Reading the interface between a minibinder and a Chitinophaga receiver domain

The surface covered by this binder lay across two helices of the target and their neighbouring loops, with leucine, isoleucine, methionine and proline side chains in the middle and serine and lysine around the rim. The target was a response regulator receiver domain-containing protein from Chitinophaga, and the design was a 63-residue minibinder.

Target sequence: MKKTILVIDDSAPIRYLLEAMLSKEYSVVSAADGFLALAWLSNGNSVDCIVTDLQMPNISGWELLDHLSSSVLYRDIPVVVLSGNVETDATELTNKYSNVFAFTRKPFDPVQLMKTVGEIVGRRVAAAV

Starting binder: MSANERFGYVAAAVIKREAKSMSDEEKATTRNFLDYIEQELDEEGNDNEELRALIEEGRRILQ

The binder's first helix rested against target Pro13, Tyr16, Ala20 and Met21, while its second ran from target Ser11 to Lys24, alongside the stretch from Lys106 to Val111. All structures here were computed, and every effect on binding came from a calculation rather than an experiment. Each variant put one mutation into the best design so far, called the parent.

Variant 1 had aspartate in place of binder Thr30, a second-helix residue that lay against target Leu17. Introducing it was predicted to lower binding sharply, and the starting design remained the parent. No reliable bound arrangement emerged, probably because a carboxylate pressed against leucine gives up water without gaining a polar partner.

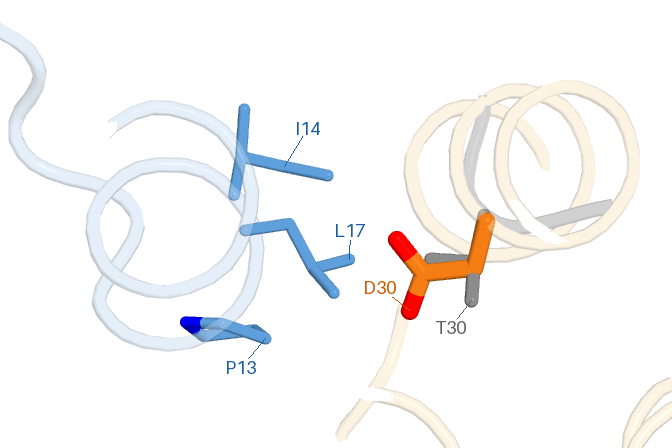
Aspartate in place of Thr30, laid onto the parent's pose near target Pro13, Ile14 and Leu17, with the old side chain gray, the new one orange and target residues blue. Only one of the repeated predictions is pictured each time, with dashes for its possible hydrogen bonds; only those that persist from model to model count as bonds in the text.

Variant 2 put tyrosine in place of Met22, which touched target Pro13 from the loop between the binder's first two helices. Following this mutation, modelled binding was much weaker, so methionine stayed. The binder could not be placed with confidence. A flexible methionine may settle into this corner in a way that a rigid ring cannot.

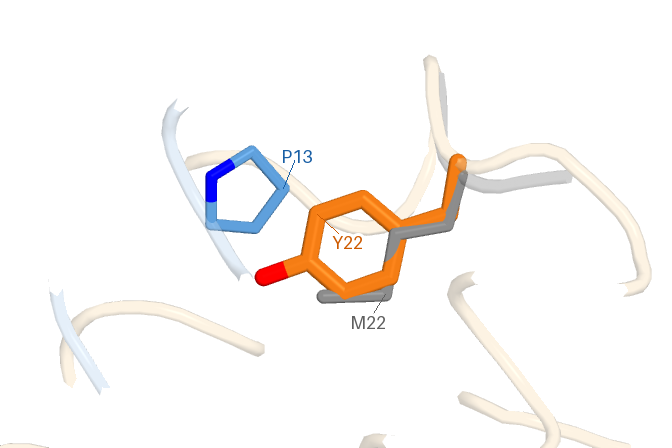
Tyrosine in place of Met22, beside target Pro13.

Variant 3 carried aspartate in place of Glu26, which hydrogen bonded to target Ser11 and leaned on Ile14 from early in the binder's second helix. The prediction was a tighter binder, and it became the parent. Asp26 kept both interactions, so the contacts alone did not explain the gain. Being one methylene shorter, aspartate may hold the same hydrogen bond with less flexibility to lose.

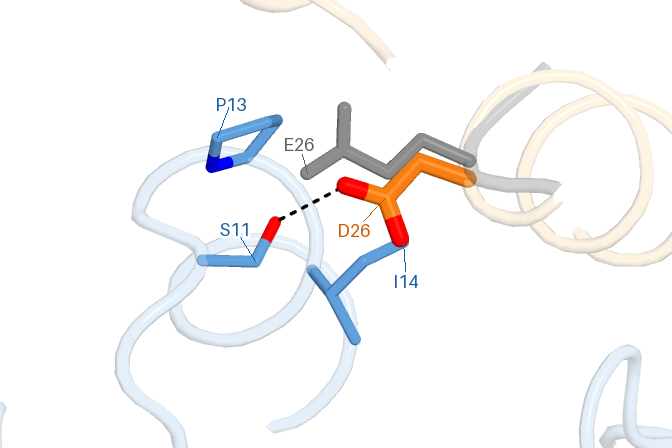
Aspartate in place of Glu26, with target Ser11, Pro13 and Ile14.

Variant 4 used serine in place of binder Thr29, a second-helix residue nestled among target Ile14, Pro107 and Phe108. This yielded a binder expected to grip less firmly than the parent, and it was dropped. Ser29 still touched Pro107 and Phe108 and added a hydrogen bond to the Phe108 backbone, but no longer reached Ile14. The packing of threonine's methyl group was apparently worth more than the new bond.

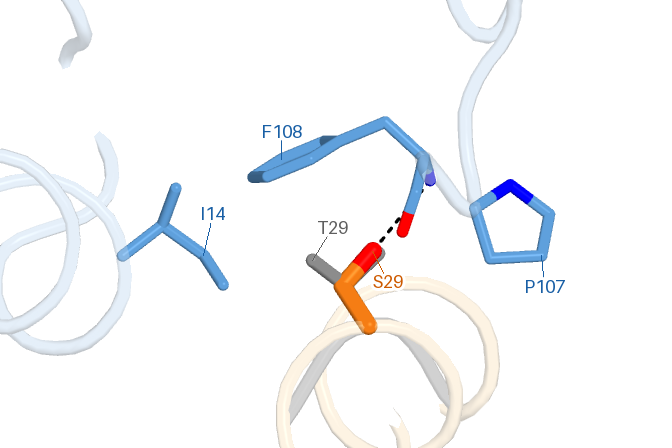
Serine in place of Thr29, among target Ile14, Pro107 and Phe108.

Variant 5 had tyrosine in place of Asp26, the binder's partner for target Ser11 and Ile14. Introducing the ring greatly lowered predicted binding, and aspartate was retained. There was no trustworthy complex to inspect, but tyrosine carries its hydroxyl much farther from the backbone and was probably too long and bulky to meet the serine.

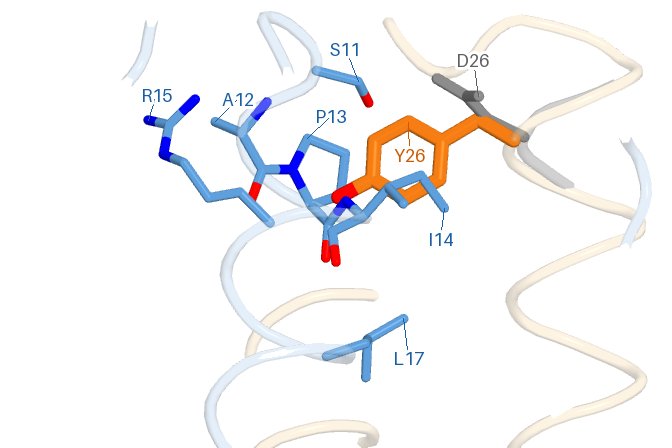
Tyrosine in place of Asp26, laid onto the parent's pose near target Ser11, Pro13, Ile14 and Leu17.

Variant 6 put tyrosine in place of binder Thr29, which bridged target Ile14 and the loop residues Pro107 and Phe108. After this change the binder was computed to bind far more weakly, leaving the parent as it was. Its position on the target became uncertain. The space between the target's helix and loop was likely too narrow for an aromatic ring.

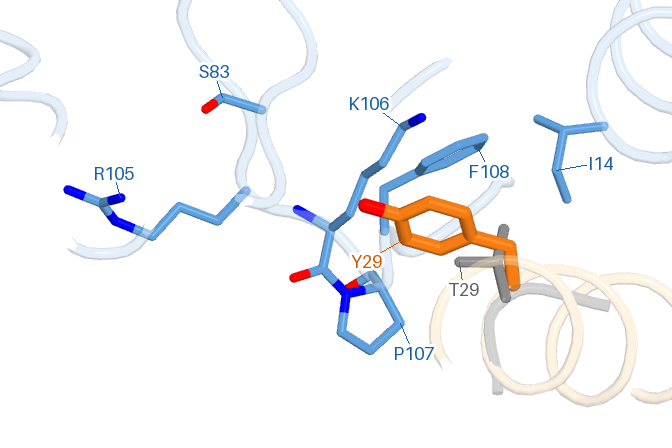
Tyrosine in place of Thr29, laid onto the parent's pose near target Ile14, Lys106, Pro107 and Phe108.

Variant 7 carried phenylalanine in place of binder Thr30, the neighbour of target Leu17. It was predicted to be much looser than the parent and was set aside, with no convincing binding mode. Phenylalanine ordinarily suits leucine, so size was the likelier problem. Together with the aspartate result, this suggested a position needing something both small and uncharged.

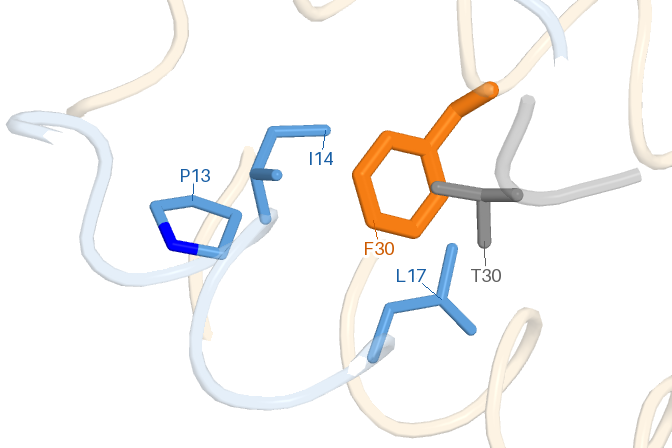
Phenylalanine in place of Thr30, with target Pro13, Ile14 and Leu17.

Variant 8 had glutamate in place of Phe33, which reached from the binder's second helix to target Leu17, Leu18, Met21, Phe108 and Pro110. The mutation yielded a far weaker modelled grip and was not kept. No dependable pose was found. Removing the ring presumably left the hydrophobic centre of the site unfilled while forcing a charge into it.

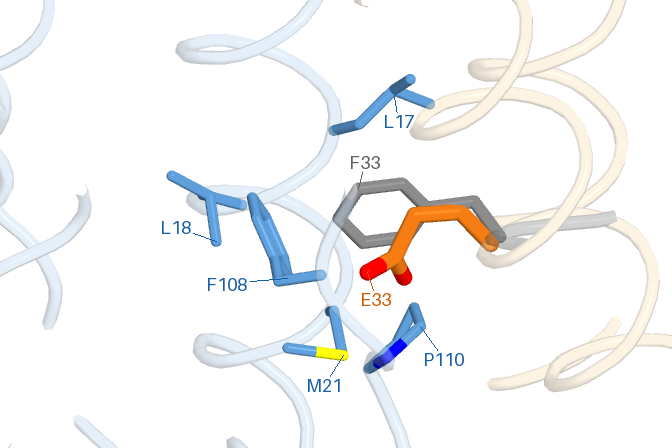
Glutamate in place of Phe33, laid onto the parent's pose among target Leu17, Leu18, Met21, Phe108 and Pro110.

Variant 9 used threonine in place of binder Asp26, which hydrogen bonded to target Ser11 and touched Ile14. Introducing it was predicted to cut binding severely, so the parent stood. The binder adopted a different pose, in which Thr26 had no consistent contact with the target. A short polar residue was evidently not enough, and the carboxylate may have helped to fix this end of the helix on the target.

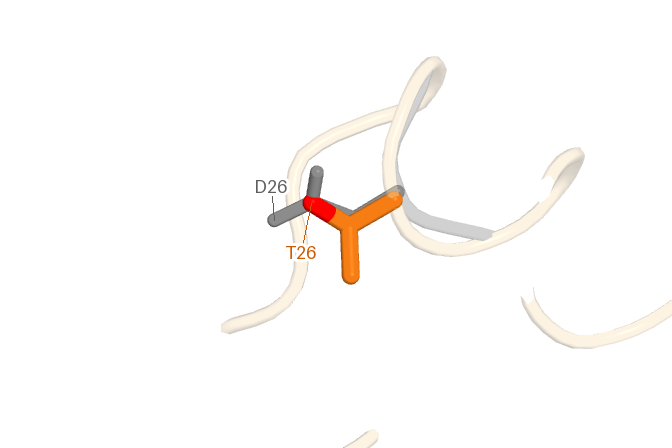
Threonine in place of Asp26, with the parent laid onto the variant's pose.

Variant 10 put threonine in place of Glu25, which rested against target Lys106 near the start of the binder's second helix. Following the mutation, predicted binding was much stronger, and this became the parent, with Asp26 carried along. Thr25 touched both Lys106 and Pro107, while binder Phe7 lost a contact with target Leu17. The glutamate had shown no salt bridge to the lysine, so a compact side chain able to pack against proline may have made better use of the position.

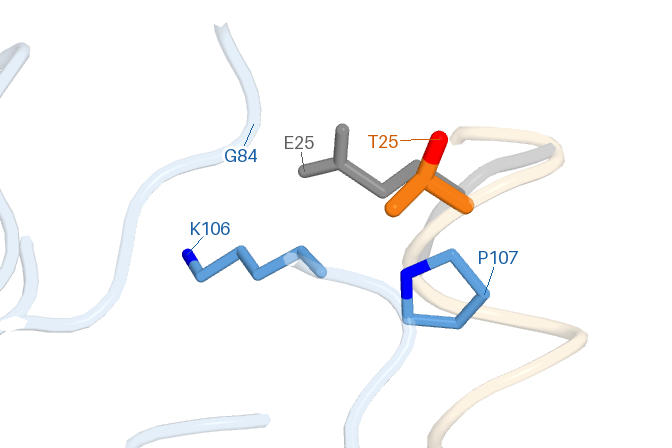
Threonine in place of Glu25, with target Gly84, Lys106 and Pro107.

Variant 11 carried threonine in place of binder Ala28, a second-helix residue touching target Pro107. The calculation pointed to a looser binder than the parent, and alanine stayed. Thr28 kept the proline contact, and binder Thr29 gained a hydrogen bond to the backbone of target Phe108. Those contacts did not account for the loss, although threonine's lower preference for helices may have contributed.

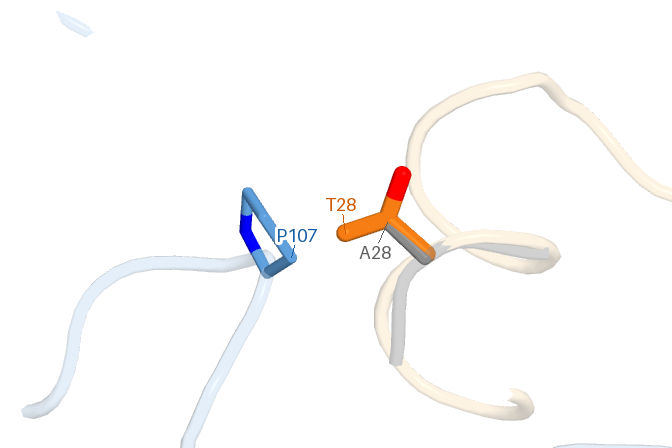
Threonine in place of Ala28, beside target Pro107.

Variant 12 had glutamate in place of binder Asp26, restoring the starting residue opposite target Ser11 and Ile14, now with Thr25 next to it. This gave a binder expected to grip far less firmly, so aspartate remained. Glu26 still hydrogen bonded to Ser11 and packed against both target residues. The direction agreed with variant 3, though the effect was larger, suggesting that the reach of the carboxylate mattered even when its partners were the same.

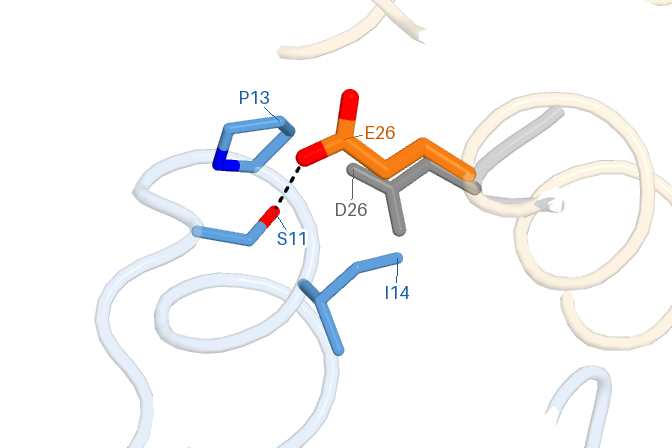
Glutamate in place of Asp26, with target Ser11, Pro13 and Ile14.

Variant 13 put tryptophan in place of binder Ala28, whose methyl group met target Pro107. Introducing the indole lowered computed binding drastically, and it was discarded. The complex could not be modelled with any assurance. Aromatic rings often stack well on proline, but here the binder's helix probably ran too close to the target's loop for one so large.

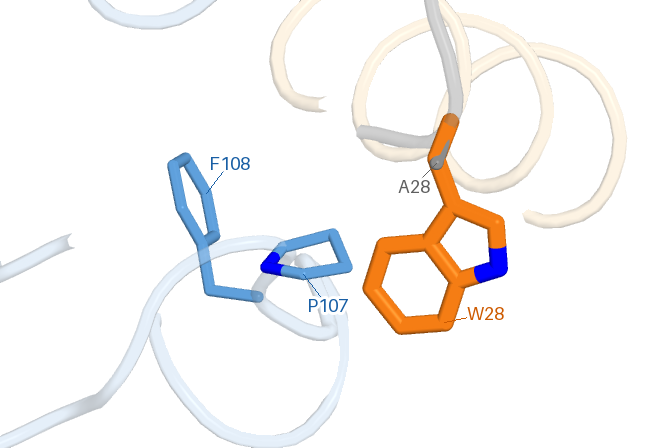
Tryptophan in place of Ala28, laid onto the parent's pose near target Pro107 and Phe108.

Variant 14 used tyrosine in place of Phe7, which covered target Ala20 and Met21 from the binder's first helix. With this mutation the binder was predicted to bind much more weakly, and phenylalanine was retained. Tyr7 touched the same residues, leaving no obvious cause in the contacts. One possibility was that the added hydroxyl became partly buried without a hydrogen-bonding partner.

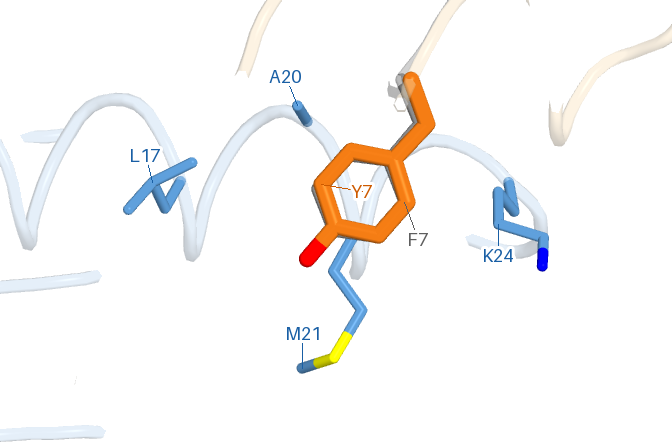
Tyrosine in place of Phe7, with target Leu17, Ala20, Met21 and Lys24.

Variant 15 carried isoleucine in place of binder Thr29, in its niche between target Ile14, Pro107 and Phe108. The modelled binder was far looser than the parent and went no further. It had no well-defined placement on the target. Isoleucine branches like threonine but is larger and lacks the hydroxyl. With serine and tyrosine also losing ground, the niche seemed closely matched to threonine's size.

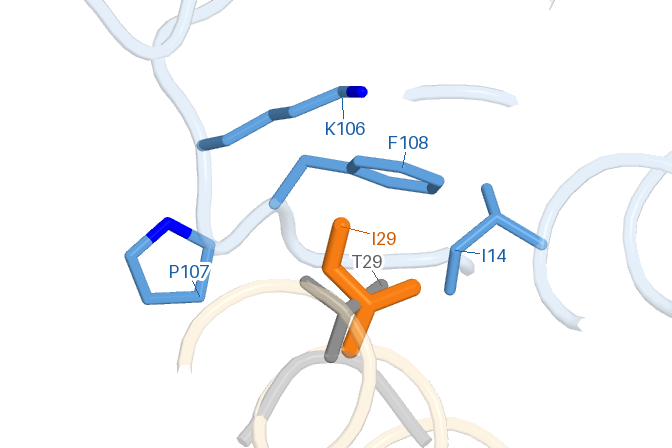
Isoleucine in place of Thr29, laid onto the parent's pose near target Ile14, Lys106, Pro107 and Phe108.

Variant 16 had phenylalanine in place of Glu18, which touched target Pro13 from late in the binder's first helix. This yielded a firmer predicted grip, and Phe18 joined Thr25 and Asp26 in the new parent. The ring spread across target Ala12, Pro13 and Tyr16, and binder Val14 picked up a contact with target Leu17. An aromatic face likely complemented this mostly nonpolar patch better than a carboxylate had.

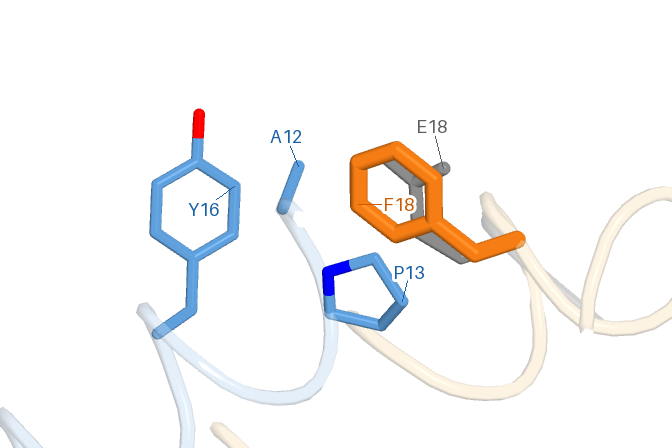
Phenylalanine in place of Glu18, with target Ala12, Pro13 and Tyr16.

Variant 17 put methionine in place of binder Phe33, amid target Leu17, Leu18, Met21, Phe108 and Pro110. Introducing it left predicted binding about the same, so the parent kept phenylalanine. Met33 reached all the same partners, and binder Ala3 came into contact with target Lys24. Set beside the glutamate variant, this implied that the pocket needed hydrophobic bulk but not necessarily a ring.

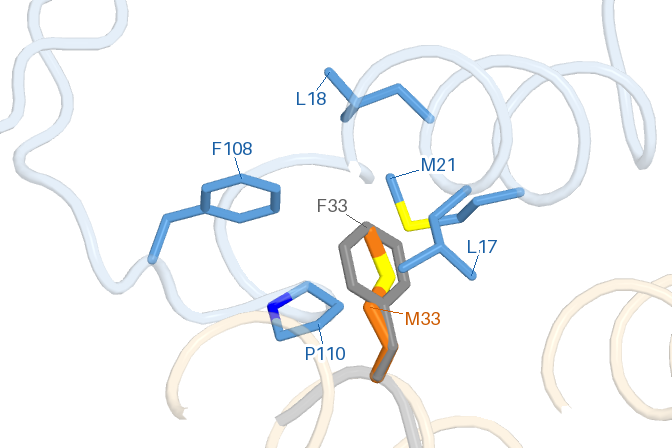
Methionine in place of Phe33, among target Leu17, Leu18, Met21, Phe108 and Pro110.

Variant 18 used isoleucine in place of binder Ala28, next to target Pro107. Following the mutation, computed binding was roughly as strong as before, and the parent was unchanged. Ile28 touched the proline, and binder Thr29 gained a hydrogen bond to the target's Phe108 backbone. Threonine had made the same contacts yet fared worse on an earlier parent, so this position may accept moderate bulk more readily when it is nonpolar.

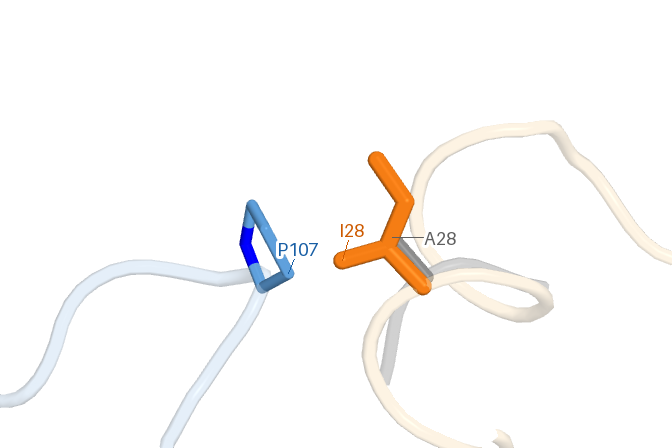
Isoleucine in place of Ala28, beside target Pro107.

Variant 19 carried tyrosine in place of binder Ala11, a first-helix residue that only grazed target Leu17. The prediction was a much looser binder, and alanine stayed. Tyr11 reached target Leu17 and Ala20, but binder Val10 lost its contact with Ala20, and binder Phe7 traded target Met21 for Lys24. Binder Thr29 again bonded to the target's Phe108 backbone. The ring probably acted as a wedge, gaining contacts at its neighbours' expense.

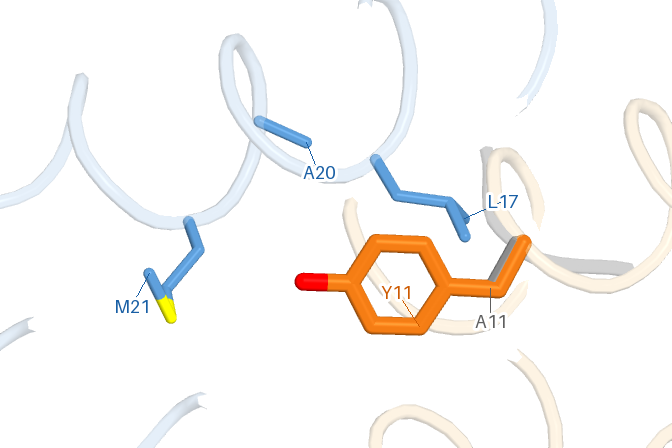
Tyrosine in place of Ala11, with target Leu17, Ala20 and Met21.

The best design overall was variant 16, with phenylalanine in place of Glu18, threonine in place of Glu25 and aspartate in place of Glu26. Its predicted binding was far better than that of the starting design, and its interface was modelled with confidence.

Final binder: MSANERFGYVAAAVIKRFAKSMSDTDKATTRNFLDYIEQELDEEGNDNEELRALIEEGRRILQ

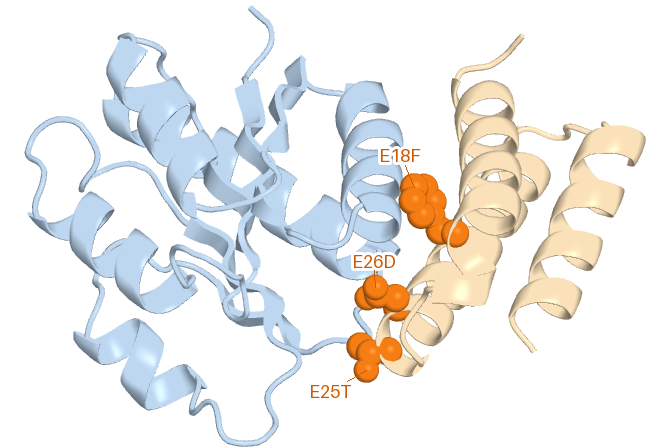
The whole final complex, with the target pale blue, the binder pale orange and the side chains that differ from the start as orange spheres.

For a binder to this target, the predictions favored a hydrophobic centre, with phenylalanine or methionine at binder position 33 filling the pocket of target Leu17, Leu18, Met21, Phe108 and Pro110. On the binder's first helix they favored phenylalanine at 7, over target Ala20 and Met21, and at 18, over target Ala12, Pro13 and Tyr16, with methionine at loop position 22 also covering that proline. The start of the second helix did best with compact residues: threonine at 25 and 29 against the target's Pro107 loop, aspartate at 26 for target Ser11, alanine or isoleucine at 28, and threonine at 30 against target Leu17. Binder Asn4, Tyr36 and Glu40 made polar contacts with target Lys24, and binder Asn32 with the target's Phe108 backbone, but these were never varied and their contribution remained untested.

The predictions disfavored acidic residues at binder positions 30 and 33, aromatic rings at 11, 22, 26, 28, 29 and 30, and even small departures such as tyrosine at 7, glutamate or threonine at 26, threonine at 28, and serine or isoleucine at 29. An extra hydrogen bond from position 29 to the target's backbone never came with a predicted gain, so close fit appeared to be a better guide on this surface than added interactions.